# Fitting a nanobody to a Providencia winged helix domain

How do you grip a surface where greasy helices sit beside polar loops and charged side chains? That is the problem posed by this site on a winged helix-turn-helix domain-containing protein from Providencia. A binder has to cover hydrocarbon without leaving nearby polar groups unpartnered.

Target: MTDLPTVQNLMDNIDYNEKESMILLSGNVVYNPLKRTLSREKNVVNLSENESCLLKLLLIKTNSKREVMYEIWEKRGTIVTESSYYKLVRQLRQSFKKVDSMKI

Starting nanobody: QVQLQESGGGLVMTGGSLRLSCAVSGRTSGISIMAWFRQAPGKEREFVSGMLALIELTYSADSVKDRFTISRDKTKNTVYLQMNSLKPEDTAVYYCAAREPSPSTSTTPVEFYSYWGQGTQVTVSS

This is the structural model for those sequences.
Amino acid sequence: MTDLPTVQNLMDNIDYNEKESMILLSGNVVYNPLKRTLSREKNVVNLSENESCLLKLLLIKTNSKREVMYEIWEKRGTIVTESSYYKLVRQLRQSFKKVDSMKI
Amino acid sequence: QVQLQESGGGLVMTGGSLRLSCAVSGRTSGISIMAWFRQAPGKEREFVSGMLALIELTYSADSVKDRFTISRDKTKNTVYLQMNSLKPEDTAVYYCAAREPSPSTSTTPVEFYSYWGQGTQVTVSS
């Protein structure tokens, strides 16, 4: 029992170093995986847990659509359809549009 | 190994348009991001526009976001940069770049991207 939380932490954190620095996606658009934010200058858009997980997966390793669905939902015991995947992709696109269109 | 080769640069008048092409060859299945950069004389290489390959989500630098569009033709393994409403300050060598997925996170664009083309000159005259 005492080893279970440690094993869970390792499994949850193996593909992401939680102390890694922010990722600069453009000269002024920054992704912070620890805070789950996209930012541009003073403007900050919060990403959902799943949006941040999707963006991180796309940056860290090669993925197919099937692999993304496994990592985000099925690994945690949630069975979803492709419509959940496409909805998540739309949400992430909306977050990128939001950070671009926010007032300076 | 991935090889990138830009083409389509040249001389154009202010207000004109150009489309740059980046031919992508080699083992392309591992590419996570395709991007365009540019470097003007005496300046550092700067990000222009990028695409997350799997979901084709695009994003651009503020200076070009209303004028430049990145796109891809998967059947030709070619990435494009459509440049409209060109200004003299767009004069630069334009580079195509590609990222393989990596757990390493760098704030330096040159280190963040794994493969680079040789560049193509764009000159915008008044």
């Amino acid at each position: 029992m005492t080893d279970l939380p440690t094993v869970q932490n390792l499994m949850d954190n193996i593909d992401y170093n939680e102390k890694e620095s922010m990722i600069l996606l453009s000269g002024n658009v920054v992704y912070n995986p620890l805070k789950r934010t996209l930012s541009r200058e003073k403007n900050v858009v919060n990403l959902s847990e799943n949006e941040s997980c999707l963006l991180k997966l796309l940056l860290i390793k090669t993925n197919s659509k099937r692999e993304v669905m496994y990592e985000i939902w099925e690994k945690r015991g949630t069975i979803v359809t492709e419509s959940s995947y496409y909805k998540l992709v739309r949400q992430l696109r909306q977050s990128f549009k939001k950070v671009d269109s926010m007032k300076i | 190994q991935v090889q990138l080769q830009e083409s389509g640069g040249g001389l154009v008048m202010t207000g004109g348009s150009l489309r740059l092409s980046c031919a992508v060859s080699g083992r392309t299945s591992g590419i996570s991001i395709m991007a365009w950069f540019r470097q003007a004389p005496g300046k550092e290489r700067e990000f222009v526009s990028g695409m997350l390959a799997l979901i084709e989500l695009t994003y651009s630098a503020d200076s070009v976001k209303d004028r430049f569009t990145i796109s891809r033709d998967k059947t030709k393994n070619t990435v494009y940069l459509q440049m409209n409403s060109l200004k003299p300050e767009d004069t630069a060598v334009y580079y195509c770049a590609a990222r393989e997925p990596s757990p390493s996170t760098s704030t330096t664009p040159v280190e963040f991207y794994s493969y680079w083309g040789q560049g193509t000159q764009v000159t915008v005259s008044s």

Every structure here is computed, and each outcome is read from a prediction of the interface, with nothing measured. Numbering is sequential along each chain, rather than by an antibody scheme.

Initially, the binder's CDR2 lies against target L58, V89, L92 and F96, while CDR3 follows target L59 to T62 and reaches I23. Each step makes replacements in the baseline, the best binder so far.

## Step 1: I55Y+E56W+F112W

Predicted affinity falls sharply with I55Y+E56W+F112W, and the model cannot place the binder reliably. In the baseline, CDR2's I55 rests on target L58 and V89, E56 grazes target R93, and CDR3's F112 meets target I23. Three larger side chains may crowd the interface.

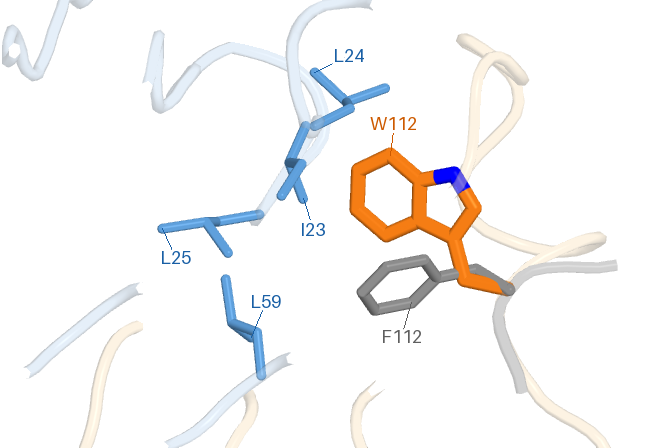
F112W overlaid on the earlier pose near target I23, L24, L25 and L59, with the old side chain gray, the new one orange and target residues blue. In every panel, a dashed line is a polar contact in that particular model; a bond that most other predictions lack is treated as absent in the text.

## Step 2: I55L+S102R

With I55L+S102R, predicted binding is weaker. The new leucine keeps isoleucine's contacts and adds target L54. In CDR3, R102 retains a backbone hydrogen bond to target L59 but loses the one to I60. Either that loss or leucine's different branching could be responsible.

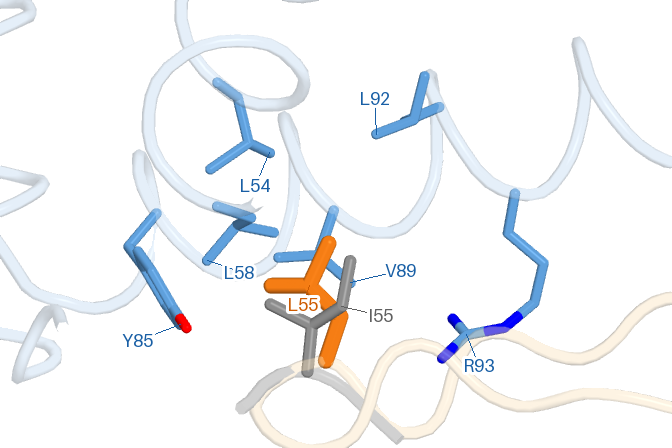
I55L among target L54, L58, V89 and R93.

## Step 3: G30S+R99Y+P101L

G30S+R99Y+P101L makes predicted binding much weaker, leaving no trustworthy pose. CDR1's G30 only brushed target T62, but in CDR3, R99 hydrogen-bonded to target L59's backbone and P101 lay against target I60, K61 and T62. Replacing glycine and proline could reshape both loops.

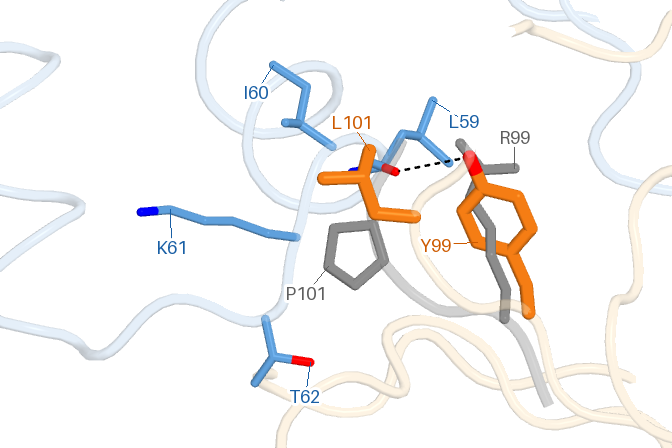
P101L and R99Y beside target L59 to T62.

## Step 4: R99Y+S102D+T105F

Predicted affinity holds about level with R99Y+S102D+T105F. Y99 preserves the hydrogen bond to target L59, F105 touches target I23 as threonine did, and D102 loses steady contact. Since R99Y is tolerated here, G30S and P101L become the likelier culprits in step 3.

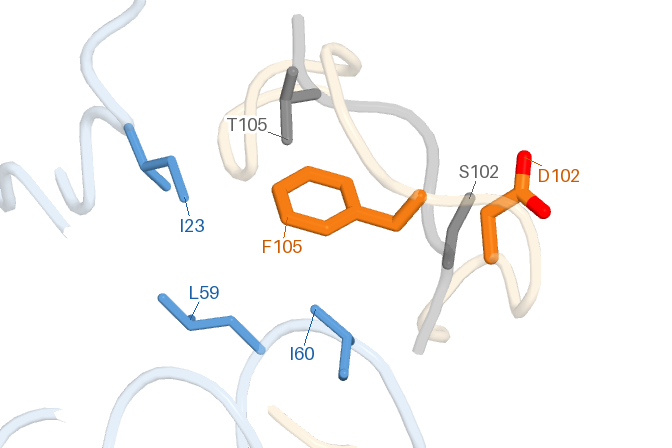
T105F and S102D near target I23, L59 and I60, with the old binder overlaid on the new pose.

## Step 5: L52I+L54I+Y59K+F112M

For L52I+L54I+Y59K+F112M, predicted affinity drops steeply and the pose becomes uncertain. The binder's Y59 had covered target L25 and F96, a greasy surface that probably suits lysine poorly. However, the two CDR2 leucines near target L58 and the ring against target I23 change too, so blame cannot be assigned.

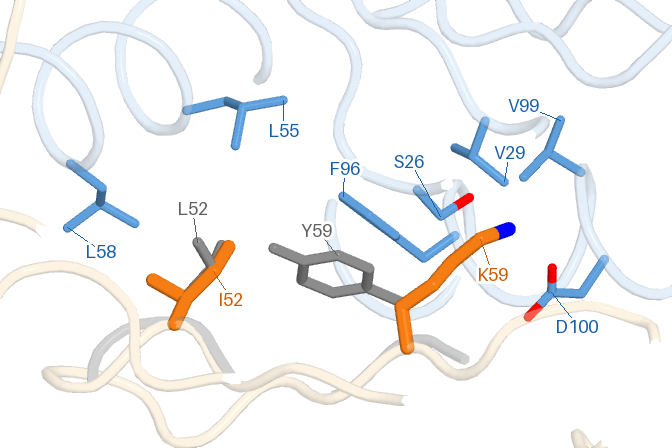
Y59K and L52I overlaid on the earlier pose near target L55, L58 and F96.

## Step 6: L54Q+S102T

Predicted binding is far weaker with L54Q+S102T, and no convincing complex forms. Binder L54 had nestled against target L58, N63 and S64, where glutamine may bury an unpartnered amide. Threonine could also disturb the backbone bonds from position 102 to target L59 and I60.

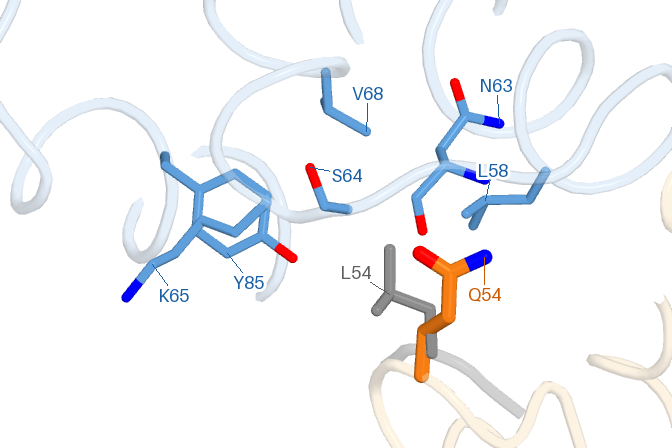
L54Q overlaid on the earlier pose near target L58, N63 and S64.

## Step 7: I55D

I55D alone brings a large fall in predicted affinity, with no dependable pose. Isoleucine had covered target L58 and V89 while its backbone bonded to target R93. Despite that nearby arginine, aspartate probably pays too much to shed water against hydrocarbon.

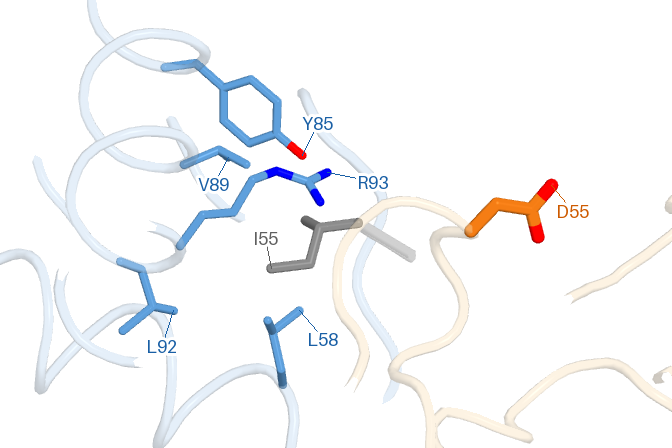
I55D overlaid on the earlier pose among target L58, V89, L92 and R93.

## Step 8: S102R

On its own, S102R leaves predicted binding essentially unchanged. Both backbone bonds to target L59 and I60 survive, and these need no particular side chain. Step 2's decline therefore points to I55L, alone or in combination.

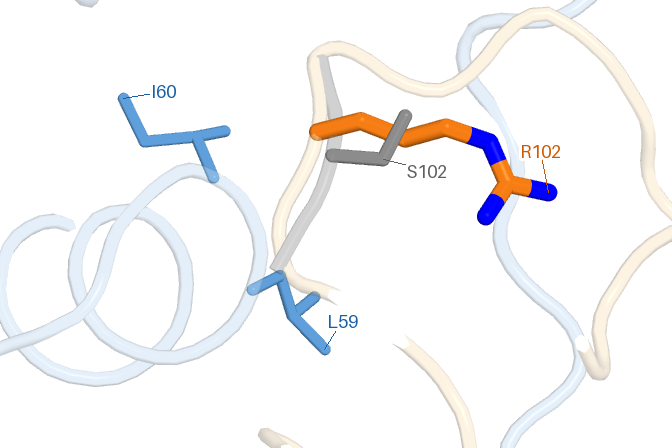
S102R beside target L59 and I60.

## Step 9: L54M+P103N

Predicted affinity rises with L54M+P103N. Flexible methionine keeps leucine's partners and reaches on to target K65, V68 and Y85. In CDR3, N103 merely skims target I60, as proline did, and binder S102 loses its bond to that residue. The pair enters the baseline, though their separate effects are unresolved.

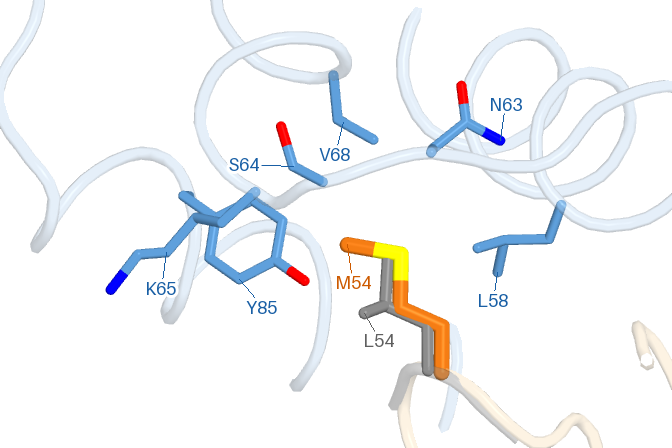
L54M among target L58, N63, K65, V68 and Y85.

## Step 10: S32E+L52N

S32E+L52N weakens predicted binding greatly, and the binder's placement is no longer credible. CDR1's S32 and CDR2's L52 both lightly touched target L58 and L59. Even at such loose contacts, a charge and an amide may be costly beside leucines.

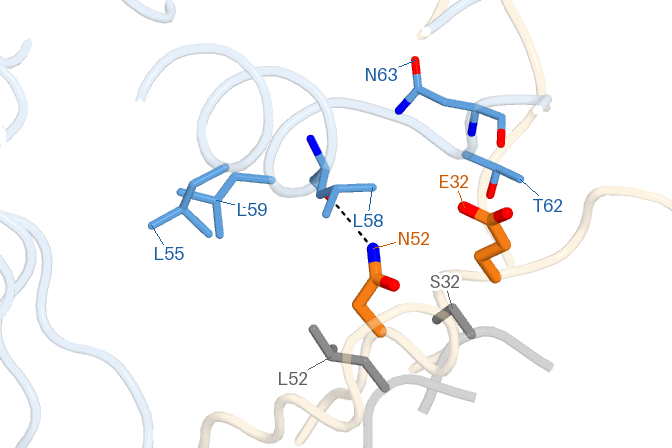
S32E and L52N near target L55, L58, L59 and N63.

## Step 11: M54L

Reverting with M54L makes predicted binding stronger. Leucine gives up target V68 and Y85, while the backbones of binder L54 and I31 gain hydrogen bonds to target N63. A compact fit may matter more than reach. This becomes the baseline, and it differs from the start only by P103N. That isolates asparagine as a predicted gain, although its faint contact does not explain why.

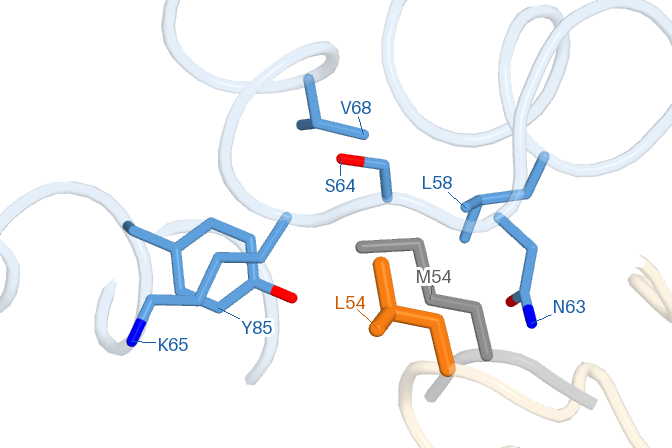
M54L beside target L58, N63, S64 and K65.

## Step 12: S29D+P109S+S114P

With S29D+P109S+S114P, predicted affinity rises. CDR1's position 29 still only grazes target N63, position 109 loses its contact with target L24, and 114 stays clear of the target. Nearby, binder T105 and T107 gain backbone bonds to target L24. Shifting the prolines may let CDR3 settle along this loop, but no replacement is isolated. All three carry forward.

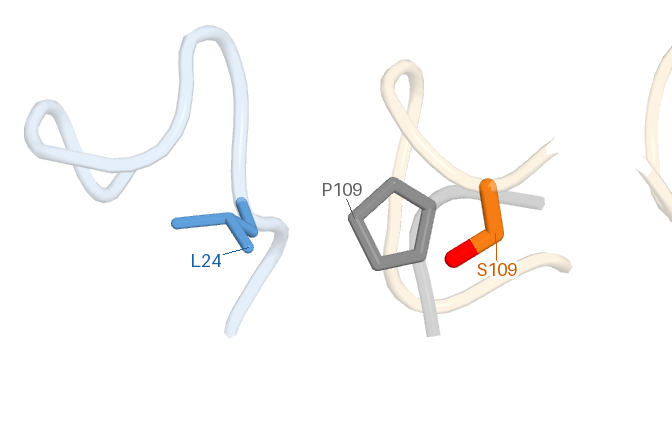
P109S next to target L24.

## Step 13: S104A+T105D

S104A+T105D makes little difference to predicted affinity. A104 sits loosely by target K19 and I23. D105 keeps the backbone bond to target L24, adding a salt bridge to K19 and a hydrogen bond to S21. The cost of displacing water may offset these new bonds, and the baseline stays.

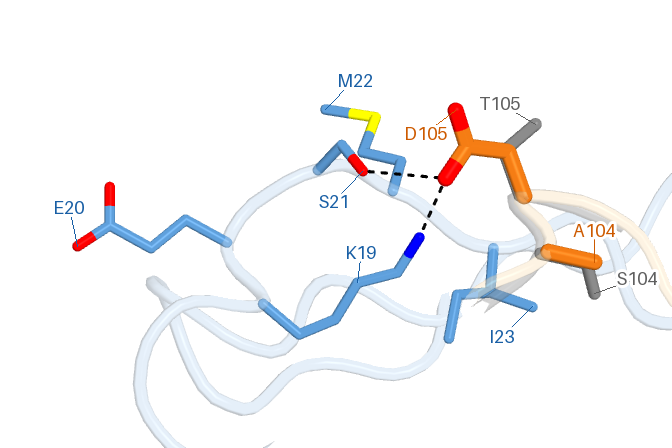
T105D and S104A along target K19 to I23.

## Step 14: S32T

Predicted binding is about the same with S32T. Where serine barely reached, threonine hydrogen-bonds to target L58's backbone and leans on target N63. There is apparently room for a methyl group, but the extra contacts bring no evident benefit.

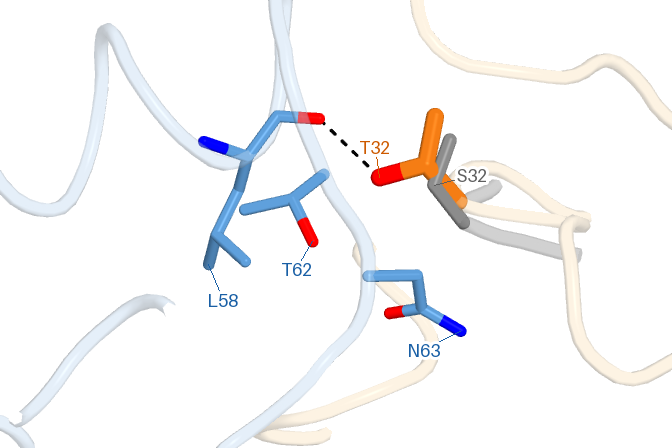
S32T near target L58, T62 and N63.

## Step 15: S104A

Alone, S104A leaves predicted affinity steady. Both side chains just brush target I23, so the hydroxyl seems dispensable. This also suggests that T105D was roughly neutral in step 13.

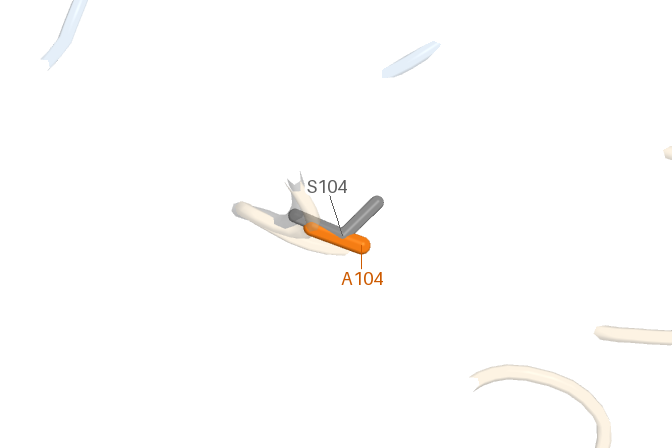
S104A, with no target residue close enough to draw.

## Step 16: I31S+P101L+N103Y+S106I

Predicted affinity plunges with I31S+P101L+N103Y+S106I, and the model finds no reliable arrangement. Binder I31 had bonded through its backbone to target N63, P101 lay on target I60 to T62, and N103 and S106 touched only lightly. P101L has now appeared in two large declines, which is suggestive, although the helpful N103 is also lost here.

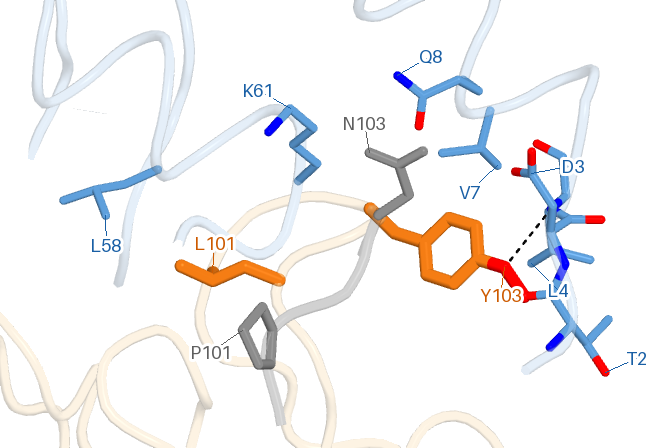
P101L and N103Y with target L4, V7, L58 and K61.

## Step 17: T107I

T107I weakens predicted binding. Isoleucine keeps the backbone bond to target L24 and adds packing against target L25 and L59, but cannot make threonine's hydrogen bond to L25's backbone. Binder F47, Y59 and D62 lose contacts too. The hydroxyl seems worth more than added hydrocarbon.

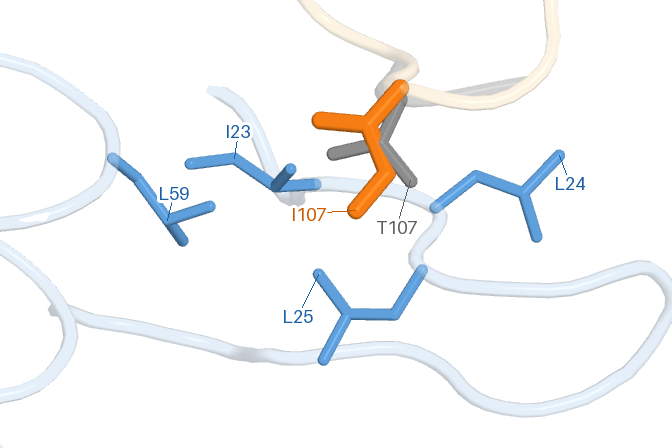
T107I among target I23, L24, L25 and L59.

## Step 18: S32A+M34F+S102T+T105D

Predicted binding is stronger with S32A+M34F+S102T+T105D, and all four are kept. In CDR1, A32 remains a light contact near target L58, and F34 has no steady target partner. T102 keeps the backbone bond to target L59, casting more suspicion on L54Q in step 6. D105 again engages target K19 and S21, and binder D29 gains a backbone bond to target N63. Since T105D looked neutral earlier, the gain may come from the other replacements or their combination.

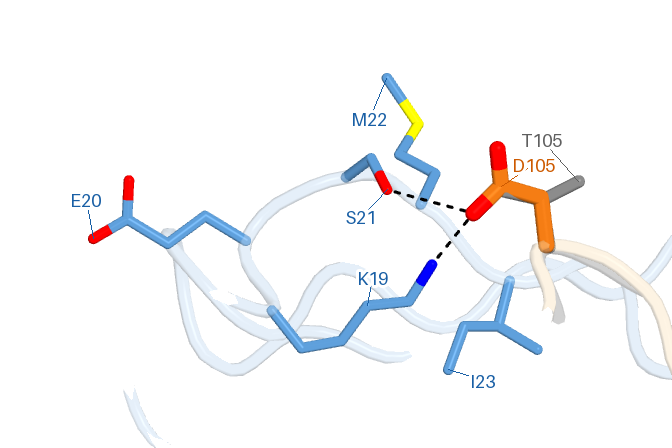
T105D beside target K19, S21 and I23.

## What this target wants

The best design comes from step 18. Its modelled interface is confident and its predicted binding is far stronger than at the start, with S29D+S32A+M34F+S102T+P103N+T105D+P109S+S114P.

Final nanobody: QVQLQESGGGLVMTGGSLRLSCAVSGRTDGIAIFAWFRQAPGKEREFVSGMLALIELTYSADSVKDRFTISRDKTKNTVYLQMNSLKPEDTAVYYCAAREPTNSDSTTSVEFYPYWGQGTQVTVSS

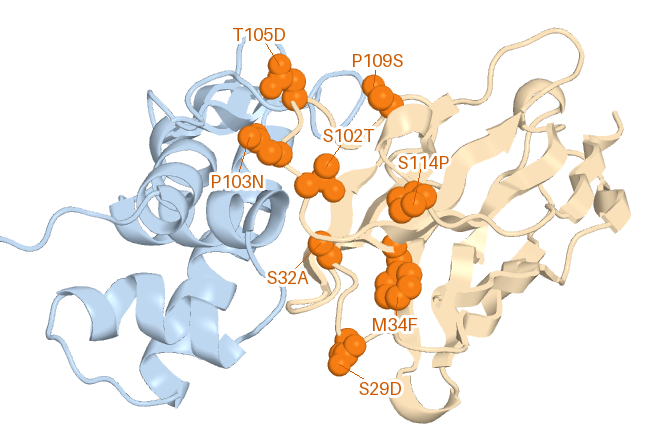
The final complex, with the target pale blue, the binder pale orange and side chains changed from the start as orange spheres.

The predictions favor a hydrophobic CDR2. Binder L52, L54, I55 and L57 cover target L58, V89, L92 and F96, with binder Y59 on target L25. Leucine beats methionine at 54, and isoleucine is the best supported choice at 55. Avoid aspartate there, and be wary of polar replacements elsewhere in this patch.

Around it, the predictions favor hydrogen bonds to the target's loops and exposed backbone. CDR1 meets target N63, while CDR3 pairs with target L59, L24 and L25. Keep asparagine at binder 103, threonine rather than isoleucine at 107 and, on less direct evidence, proline at 101. Positions 102, 104 and 105 accept more variety.

At the rim, binder D62, D66 and D105 form modelled salt bridges with target R40, K103 and K19, respectively, though none is shown to raise predicted affinity by itself. Added contacts alone are a poor guide here: the predictions favor an intact hydrophobic center with well-paired polar groups around it.